# A nanobody interface with a NifU family Fe-S cluster assembly protein

An aspartate with a double role marks this site: it hydrogen-bonds to a serine of the starting nanobody while the adjacent phenylalanine lies against it. The target is the SUF system NifU family Fe-S cluster assembly protein of a Gemmatimonadota bacterium. All structures and effects on binding described here are computed, not measured.

Target sequence: MLLLMTSDQDELFQAVIQDHFERPRNHGLLGNPTHSGAAHNPFCGDTVRISLRIRDLQVEQVGFEGRGCTISQAAASMLSDLIAGEKANDARRLVAEFVHQITSTGSISPELGDLRALMGVRRFPNRIRCATLAAEAFNRATSEERLGQDQSASEG

Starting nanobody: QVQLVESGGGLVQPGGSLRLSCAASGFTLRRYAMAWFRQAPGKEREGVSWLSGSGDSTTYVDSVKDRFTISRHNANNTVYLQMNMLKPEDTAIYYCAALDFSILAKDEENYDYWGQGTQVTVSS

Folding the sequences together gives this model.
Amino acid sequence: MLLLMTSDQDELFQAVIQDHFERPRNHGLLGNPTHSGAAHNPFCGDTVRISLRIRDLQVEQVGFEGRGCTISQAAASMLSDLIAGEKANDARRLVAEFVHQITSTGSISPELGDLRALMGVRRFPNRIRCATLAAEAFNRATSEERLGQDQSASEG
Amino acid sequence: QVQLVESGGGLVQPGGSLRLSCAASGFTLRRYAMAWFRQAPGKEREGVSWLSGSGDSTTYVDSVKDRFTISRHNANNTVYLQMNMLKPEDTAIYYCAALDFSILAKDEENYDYWGQGTQVTVSS
Repeated sequence: MLLLMTSDQDELFQAVIQDHFERPRNHGLLGNPTHSGAAHNPFCGDTVRISLRIRDLQVEQVGFEGRGCTISQAAASMLSDLIAGEKANDARRLVAEFVHQITSTGSISPELGDLRALMGVRRFPNRIRCATLAAEAFNRATSEERLGQDQSASEG
Repeated sequence: QVQLVESGGGLVQPGGSLRLSCAASGFTLRRYAMAWFRQAPGKEREGVSWLSGSGDSTTYVDSVKDRFTISRHNANNTVYLQMNMLKPEDTAIYYCAALDFSILAKDEENYDYWGQGTQVTVSS
């Protein structure tokens, strides 16, 4: 509510967001992904696309591209950094936890890493969609995993 | 519980080398920004070396540039400070610090977790 009464923590959160926007981690789509997904915010035009290489139930590699506001692009960078190297089920749990916490009031999970810097967005409901766009892209990418890995040409 | 424990300090002659270790328990160092600070007798604590939690960015205070190297070993959950060409001016208590964000943060008030320190004495 009152940014004019900023704390040292608010300044740190803004620095984390700005750093991810200016120096995005895992930027660039993978050349040979196993999973991919995209999300688009029709109200502001922001886009995020995520590509993953998931092997042996682990997220081995993440790549993303997008365009849009600082919040949506920083969130994509933060999310990609958080899930890289995680077991796929853990990555899904972490992304779901992030969406839950940013859309509610309450405690902030330490497991969310840099995504915790986005929790101030809860004060601005019209910005929450920007913050969760990368999570939506990730959820779409991993829904293809549940459909039997289309890259194997399985007809059913 | 998050805990940082430094080791590897001691007495060394000018021109010598030491490697300080900072072992972390209660968390994994992956994604944490890490730093070494030092406090010489009668002086305020100052930053020495900084390591981002991702992207592997490092920086150093000018007085130790090209002599000290910070590195992270995720398998051991440990951060190291290799100190070469030590000078009497490097005499201080050295502290390891961690911040639970991945950025490269230089100000000590940003760091949430601190070790107890290890003494480095450089004298002939």

The aspartate is target D114, and its partners are S102 and F101 in the binder's CDR3. Binder L99, F101 and I103 cover a helical patch around target L12, F13 and V16, while binder D100 pairs with target R116. In CDR2, S54 hydrogen-bonds to target R25 and D81. In CDR1, R30 and R31 form salt bridges with target E86.

Numbering is sequential along each chain and follows no antibody scheme. Each step changes the reference, meaning the best binder design so far, and is compared with it. Changes carry forward only where stated.

## The polar rim and the CDR3 flank

Step 1 combines R30->W, S54->D and L99->I, and ranks far worse. No reliable binding pose emerges. Tryptophan cannot keep the salt bridge to target E86, and aspartate would place negative charge beside target D81. Either could contribute, as could the altered branching against target L12.

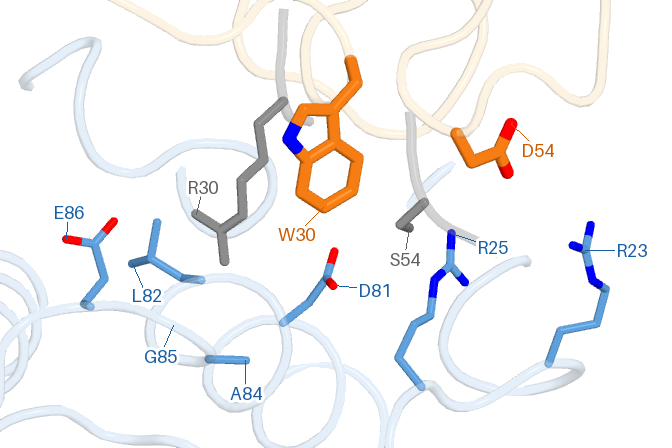
S54->D and R30->W near target R25, D81 and E86, with old side chains gray, new ones orange and target residues blue. Here and below, any dashes link polar atoms that lie close in one sampled model; a bond that most other predictions lack is treated as absent in the text.

In step 2, K106->L in CDR3 ranks about the same. The lysine has no stable target contact, and leucine only grazes target L3, L4 and M5. The pose shifts and binder L99 loses its packing against target L12, which may offset any small gain.

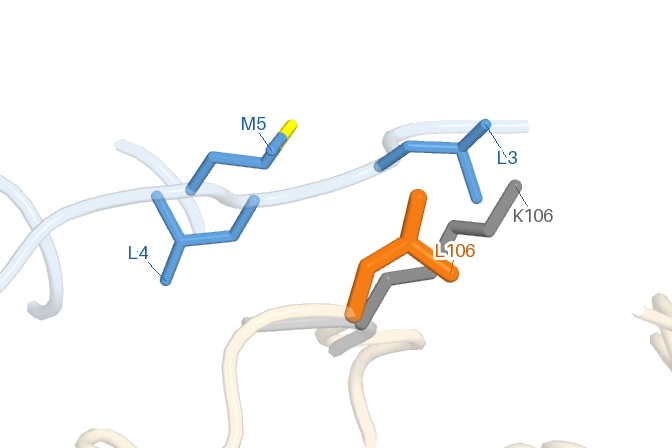
K106->L with target L3, L4 and M5.

## The CDR3 core and neighbouring loops

Step 3 introduces S54->E, F101->M and S102->Y, which together are expected to hurt greatly. In the reference, the F101 ring sits among target L12, F13, V16, D114 and R116, and both serines make hydrogen bonds. The variant cannot be placed with confidence, perhaps because it gives up the flat ring while enlarging both small polar residues.

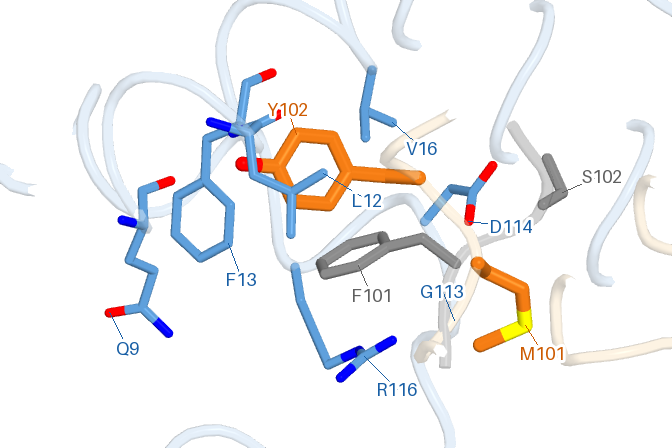
F101->M and S102->Y, laid onto the reference pose, with target L12, F13, V16, D114 and R116.

With R30->Y, S54->Y and S102->N, step 4 ranks far worse. The binder loses a charge facing target E86, and both serines that bond to target R25 grow. Crowding around R25 is plausible, but the pose is too uncertain to show it.

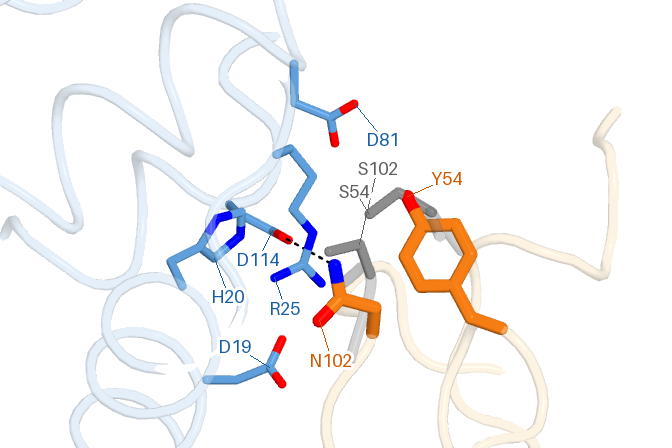
S102->N and S54->Y with target R25, D81 and D114.

R31->P, S54->T and S102->D, in step 5, are expected to hurt severely. Binder R31 normally rests on target L82, bonds to its backbone and pairs with E86, and proline can make neither polar interaction. The new aspartate would also face the like charge of target D114. With no dependable pose, these liabilities remain inferences.

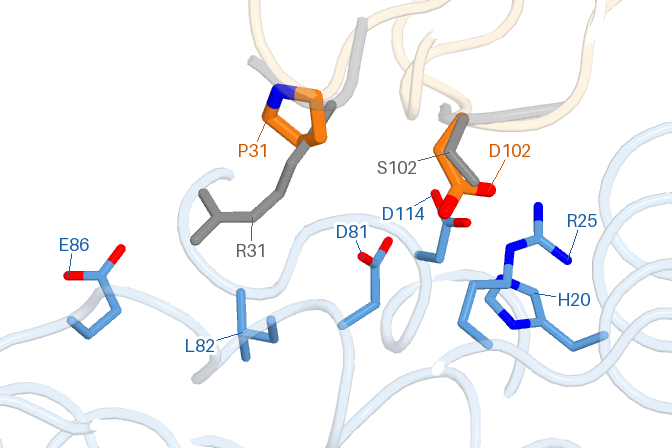
S102->D and R31->P, laid onto the reference pose, with target R25, L82, E86 and D114.

Step 6 makes S102->Y alone and ranks far worse. Serine hydrogen-bonds to target R25 and D114 through its hydroxyl, and to D114 through its backbone. Tyrosine carries its hydroxyl at the end of a large ring, probably too far out for this arrangement. This change is enough to leave the complex without a credible pose.

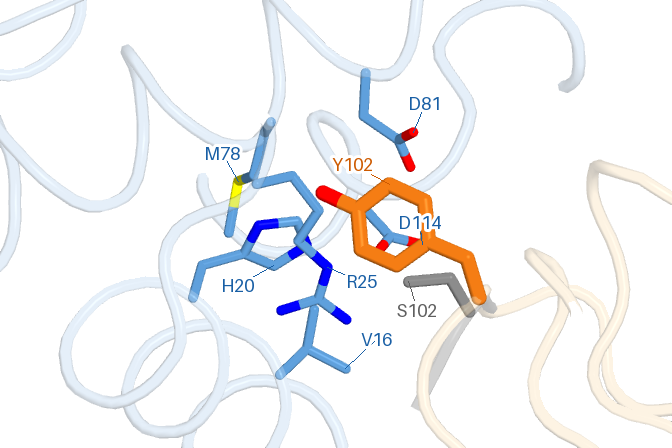
S102->Y, laid onto the reference pose, with target H20, R25, D81 and D114.

## CDR1 and the hydrophobic patch

In step 7, R30->Y, R31->W and F101->L rank far worse together. Neither aromatic residue can form a salt bridge with target E86, and leucine offers the helical patch less surface than phenylalanine. The pose is unresolved, and the CDR1 and CDR3 effects cannot be separated.

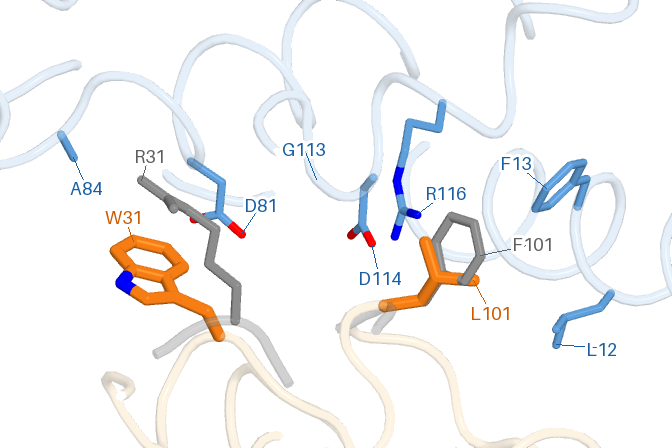
F101->L and R31->W with target L12, F13, D81 and D114.

Step 8 brings R31->N, L99->I and F101->W, a set expected to hurt badly. Asparagine lacks the reach and charge that arginine uses at target L82 and E86. The other changes stay hydrophobic but reshape the surface meeting target L12, and tryptophan may be too large there. No trustworthy pose distinguishes these explanations.

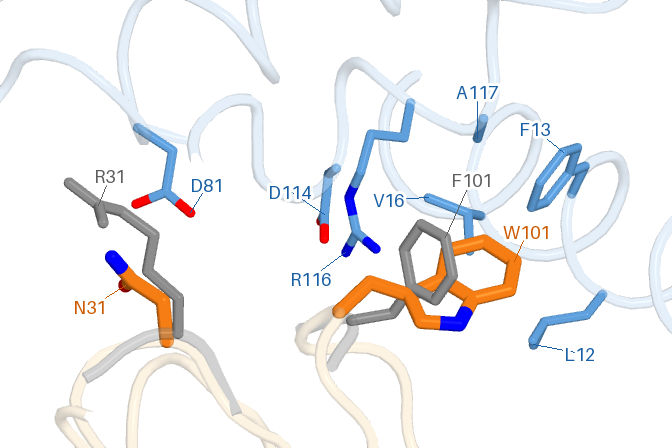
F101->W and R31->N, laid onto the reference pose, with target L12, F13, V16, D81 and R116.

On its own, R31->E in step 9 ranks far worse. The arginine's contacts with target L82 and E86 give way to an undefined pose. Repulsion is a likely cause, since the glutamate would approach target D81 and E86.

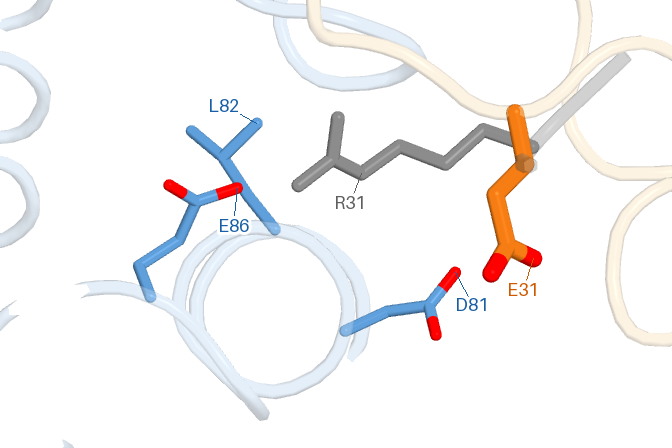
R31->E, laid onto the reference pose, with target D81, L82 and E86.

## Around target R25, D114 and R116

Step 10 applies D100->S, F101->G and S102->T, and is expected to hurt greatly. It removes the charge paired with target R116, deletes the ring covering the helical patch and adds a methyl group beside target D114. No convincing pose remains, although no single change can be blamed.

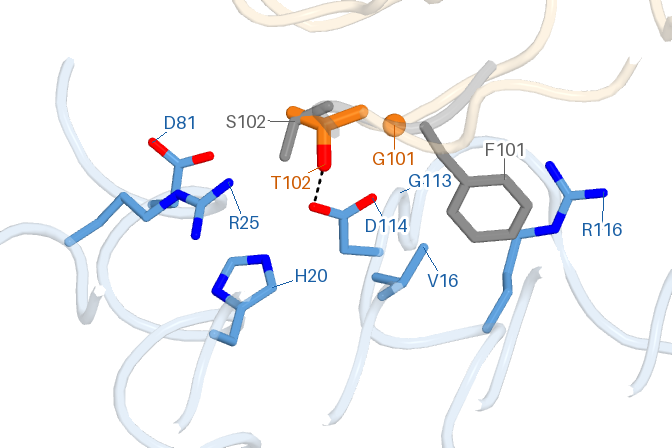
F101->G and S102->T with target V16, R25, D114 and R116.

In step 11, S54->N leaves the ranking essentially unchanged. Serine hydrogen-bonds to target R25 and D81, whereas asparagine merely brushes them. These CDR2 bonds therefore appear dispensable while the rest of the binder is unchanged.

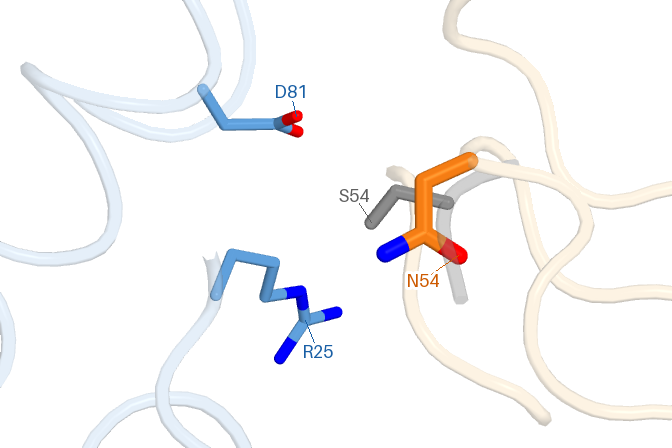
S54->N with target R25 and D81.

S102->R, the only change in step 12, ranks far worse. A positive charge might seem suited to target D114, but serine also bonds to target R25, which arginine would repel. As with tyrosine, no reliable pose is found, and excess size is the simplest explanation common to both.

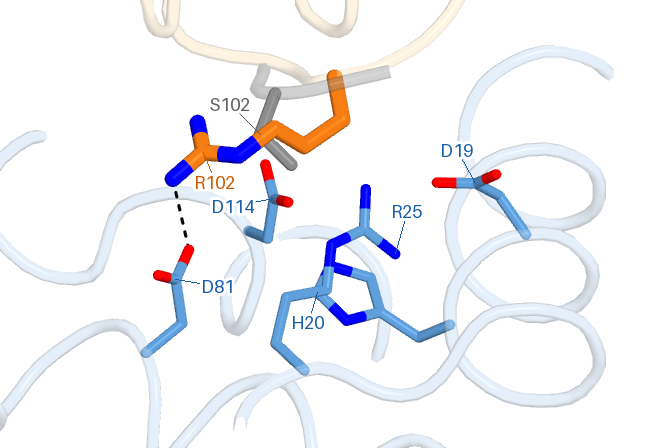
S102->R with target H20, R25, D81 and D114.

## Along the target's N-terminal helix and nearby contacts

Step 13 combines R31->K, A105->N and D107->R, and ranks better. All three changes carry forward into the new reference. Binder K31 stays positive but exchanges the contacts with target L82 and E86 for a hydrogen bond to the backbone of D81. This suggests that step 9 suffers from more than a missing salt bridge.

In CDR3, positions 105 and 107 previously have no stable partner. Now N105 lightly touches target L12, R107 forms a salt bridge with target E11, and the unchanged binder N110 also settles against L12. Reversing the charge beside an acidic stretch of helix is a plausible source of the gain, but no variant isolates it.

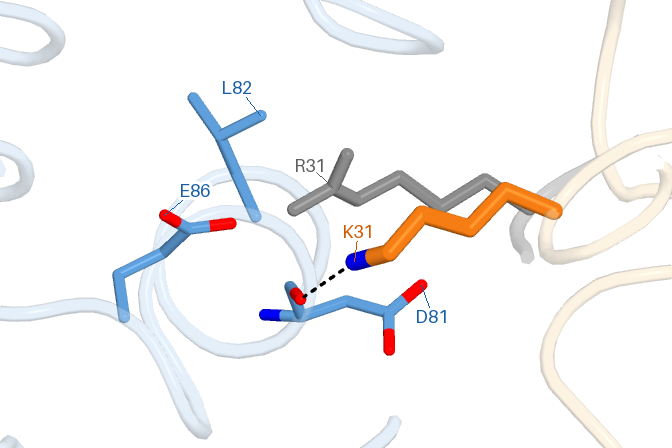
R31->K with target D81, L82 and E86.

L99->R, F101->L and S102->R, in step 14, are expected to hurt severely. They put a charge against nonpolar target L12, shrink the side chain that now also reaches target A117, and replace the serine bonded to D114. The pose becomes uncertain. Given step 12, S102->R may be sufficient to cause this.

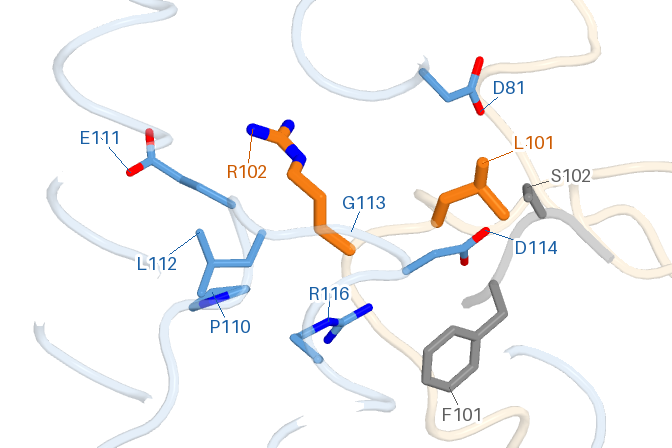
F101->L and S102->R with target D81, G113, D114 and R116.

Step 15, with S54->Y, D100->T and R107->Y, ranks worse. Y54 lies against target D81 and bonds to its backbone, but drops the bond to R25. T100 keeps the backbone bond to target R116 while its side chain trades the salt bridge for a hydrogen bond. Y107 loses target E11 without finding another partner, and binder L99 leaves target L12. The lost charge pairing and packing may together outweigh what tyrosine adds at position 54.

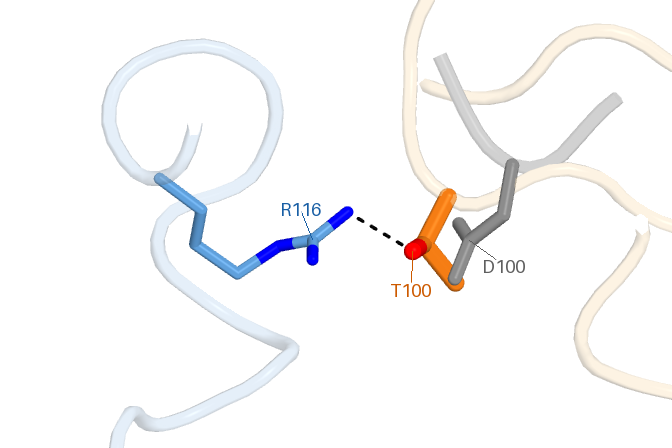
D100->T with target R116.

## The periphery of CDR3 and CDR1

Step 16 makes K106->L on the current reference, where it is expected to hurt. Neither side chain holds a steady target contact, yet binder N110 loses its packing on target L12. Both tests of this change disturb a contact with L12, so position 106 may influence how CDR3 sits, at a cost that depends on the surrounding sequence.

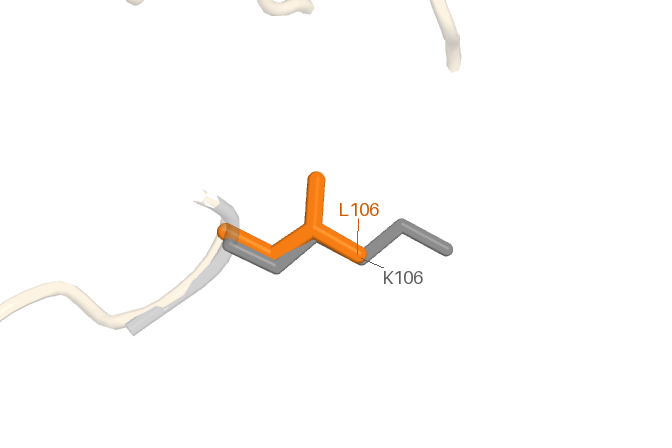
K106->L, with no target residue close enough to be drawn.

Step 17 makes A33->G in CDR1, which is expected to help and is carried forward. Neither residue holds a steady target contact, although binder S54 gains packing against target R25. Removing a methyl group may let the loops settle differently, but direct contacts do not explain the result.

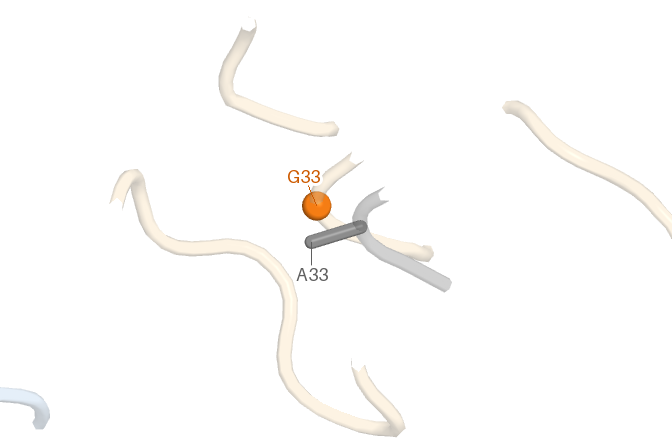
A33->G, with no target residue close enough to be drawn.

## The whole interface

The best design carries R31->K, A33->G, A105->N and D107->R. It ranks far better than the start, and its interface is predicted with confidence.

Final nanobody: QVQLVESGGGLVQPGGSLRLSCAASGFTLRKYGMAWFRQAPGKEREGVSWLSGSGDSTTYVDSVKDRFTISRHNANNTVYLQMNMLKPEDTAIYYCAALDFSILNKREENYDYWGQGTQVTVSS

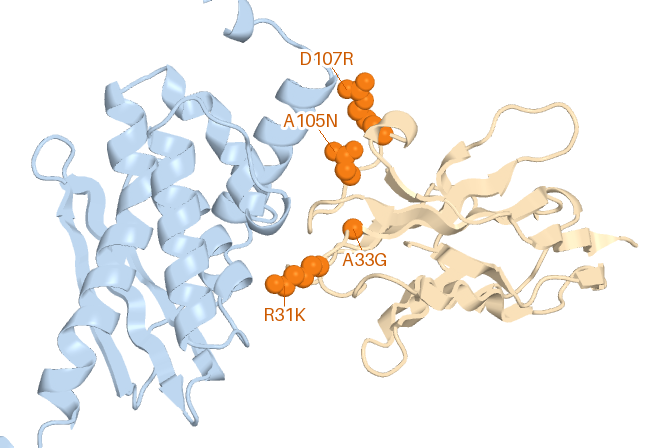
The whole final complex, with the target pale blue, the binder pale orange and side chains that differ from the start as orange spheres.

The predictions favor a binder that covers the target's helical patch and matches the charges around it. Aromatic F101 sits at the centre, L99 and N110 cover target L12, and aliphatic I103 meets target A15, V16 and D19. An acidic residue at binder position 100 pairs with target R116, and an arginine at 107 reaches target D8 and E11.

Small polar residues suit the region around target R25. Binder S102 bonds to R25 and D114, and S57 to target R23. Binder S54 bonds to R25 and D81, though it tolerates asparagine. In CDR1, the favored design has glycine at 33 and a positive residue at 31, even though neither makes a steady contact in the final model.

The clearest things to avoid are bulk at binder position 102 and negative charge at 31, while leucine at 106 brings no predicted benefit. Replacing L99 or F101, or removing the charges at 30, 100 or 107, is also disfavored, although that evidence comes only from combined changes.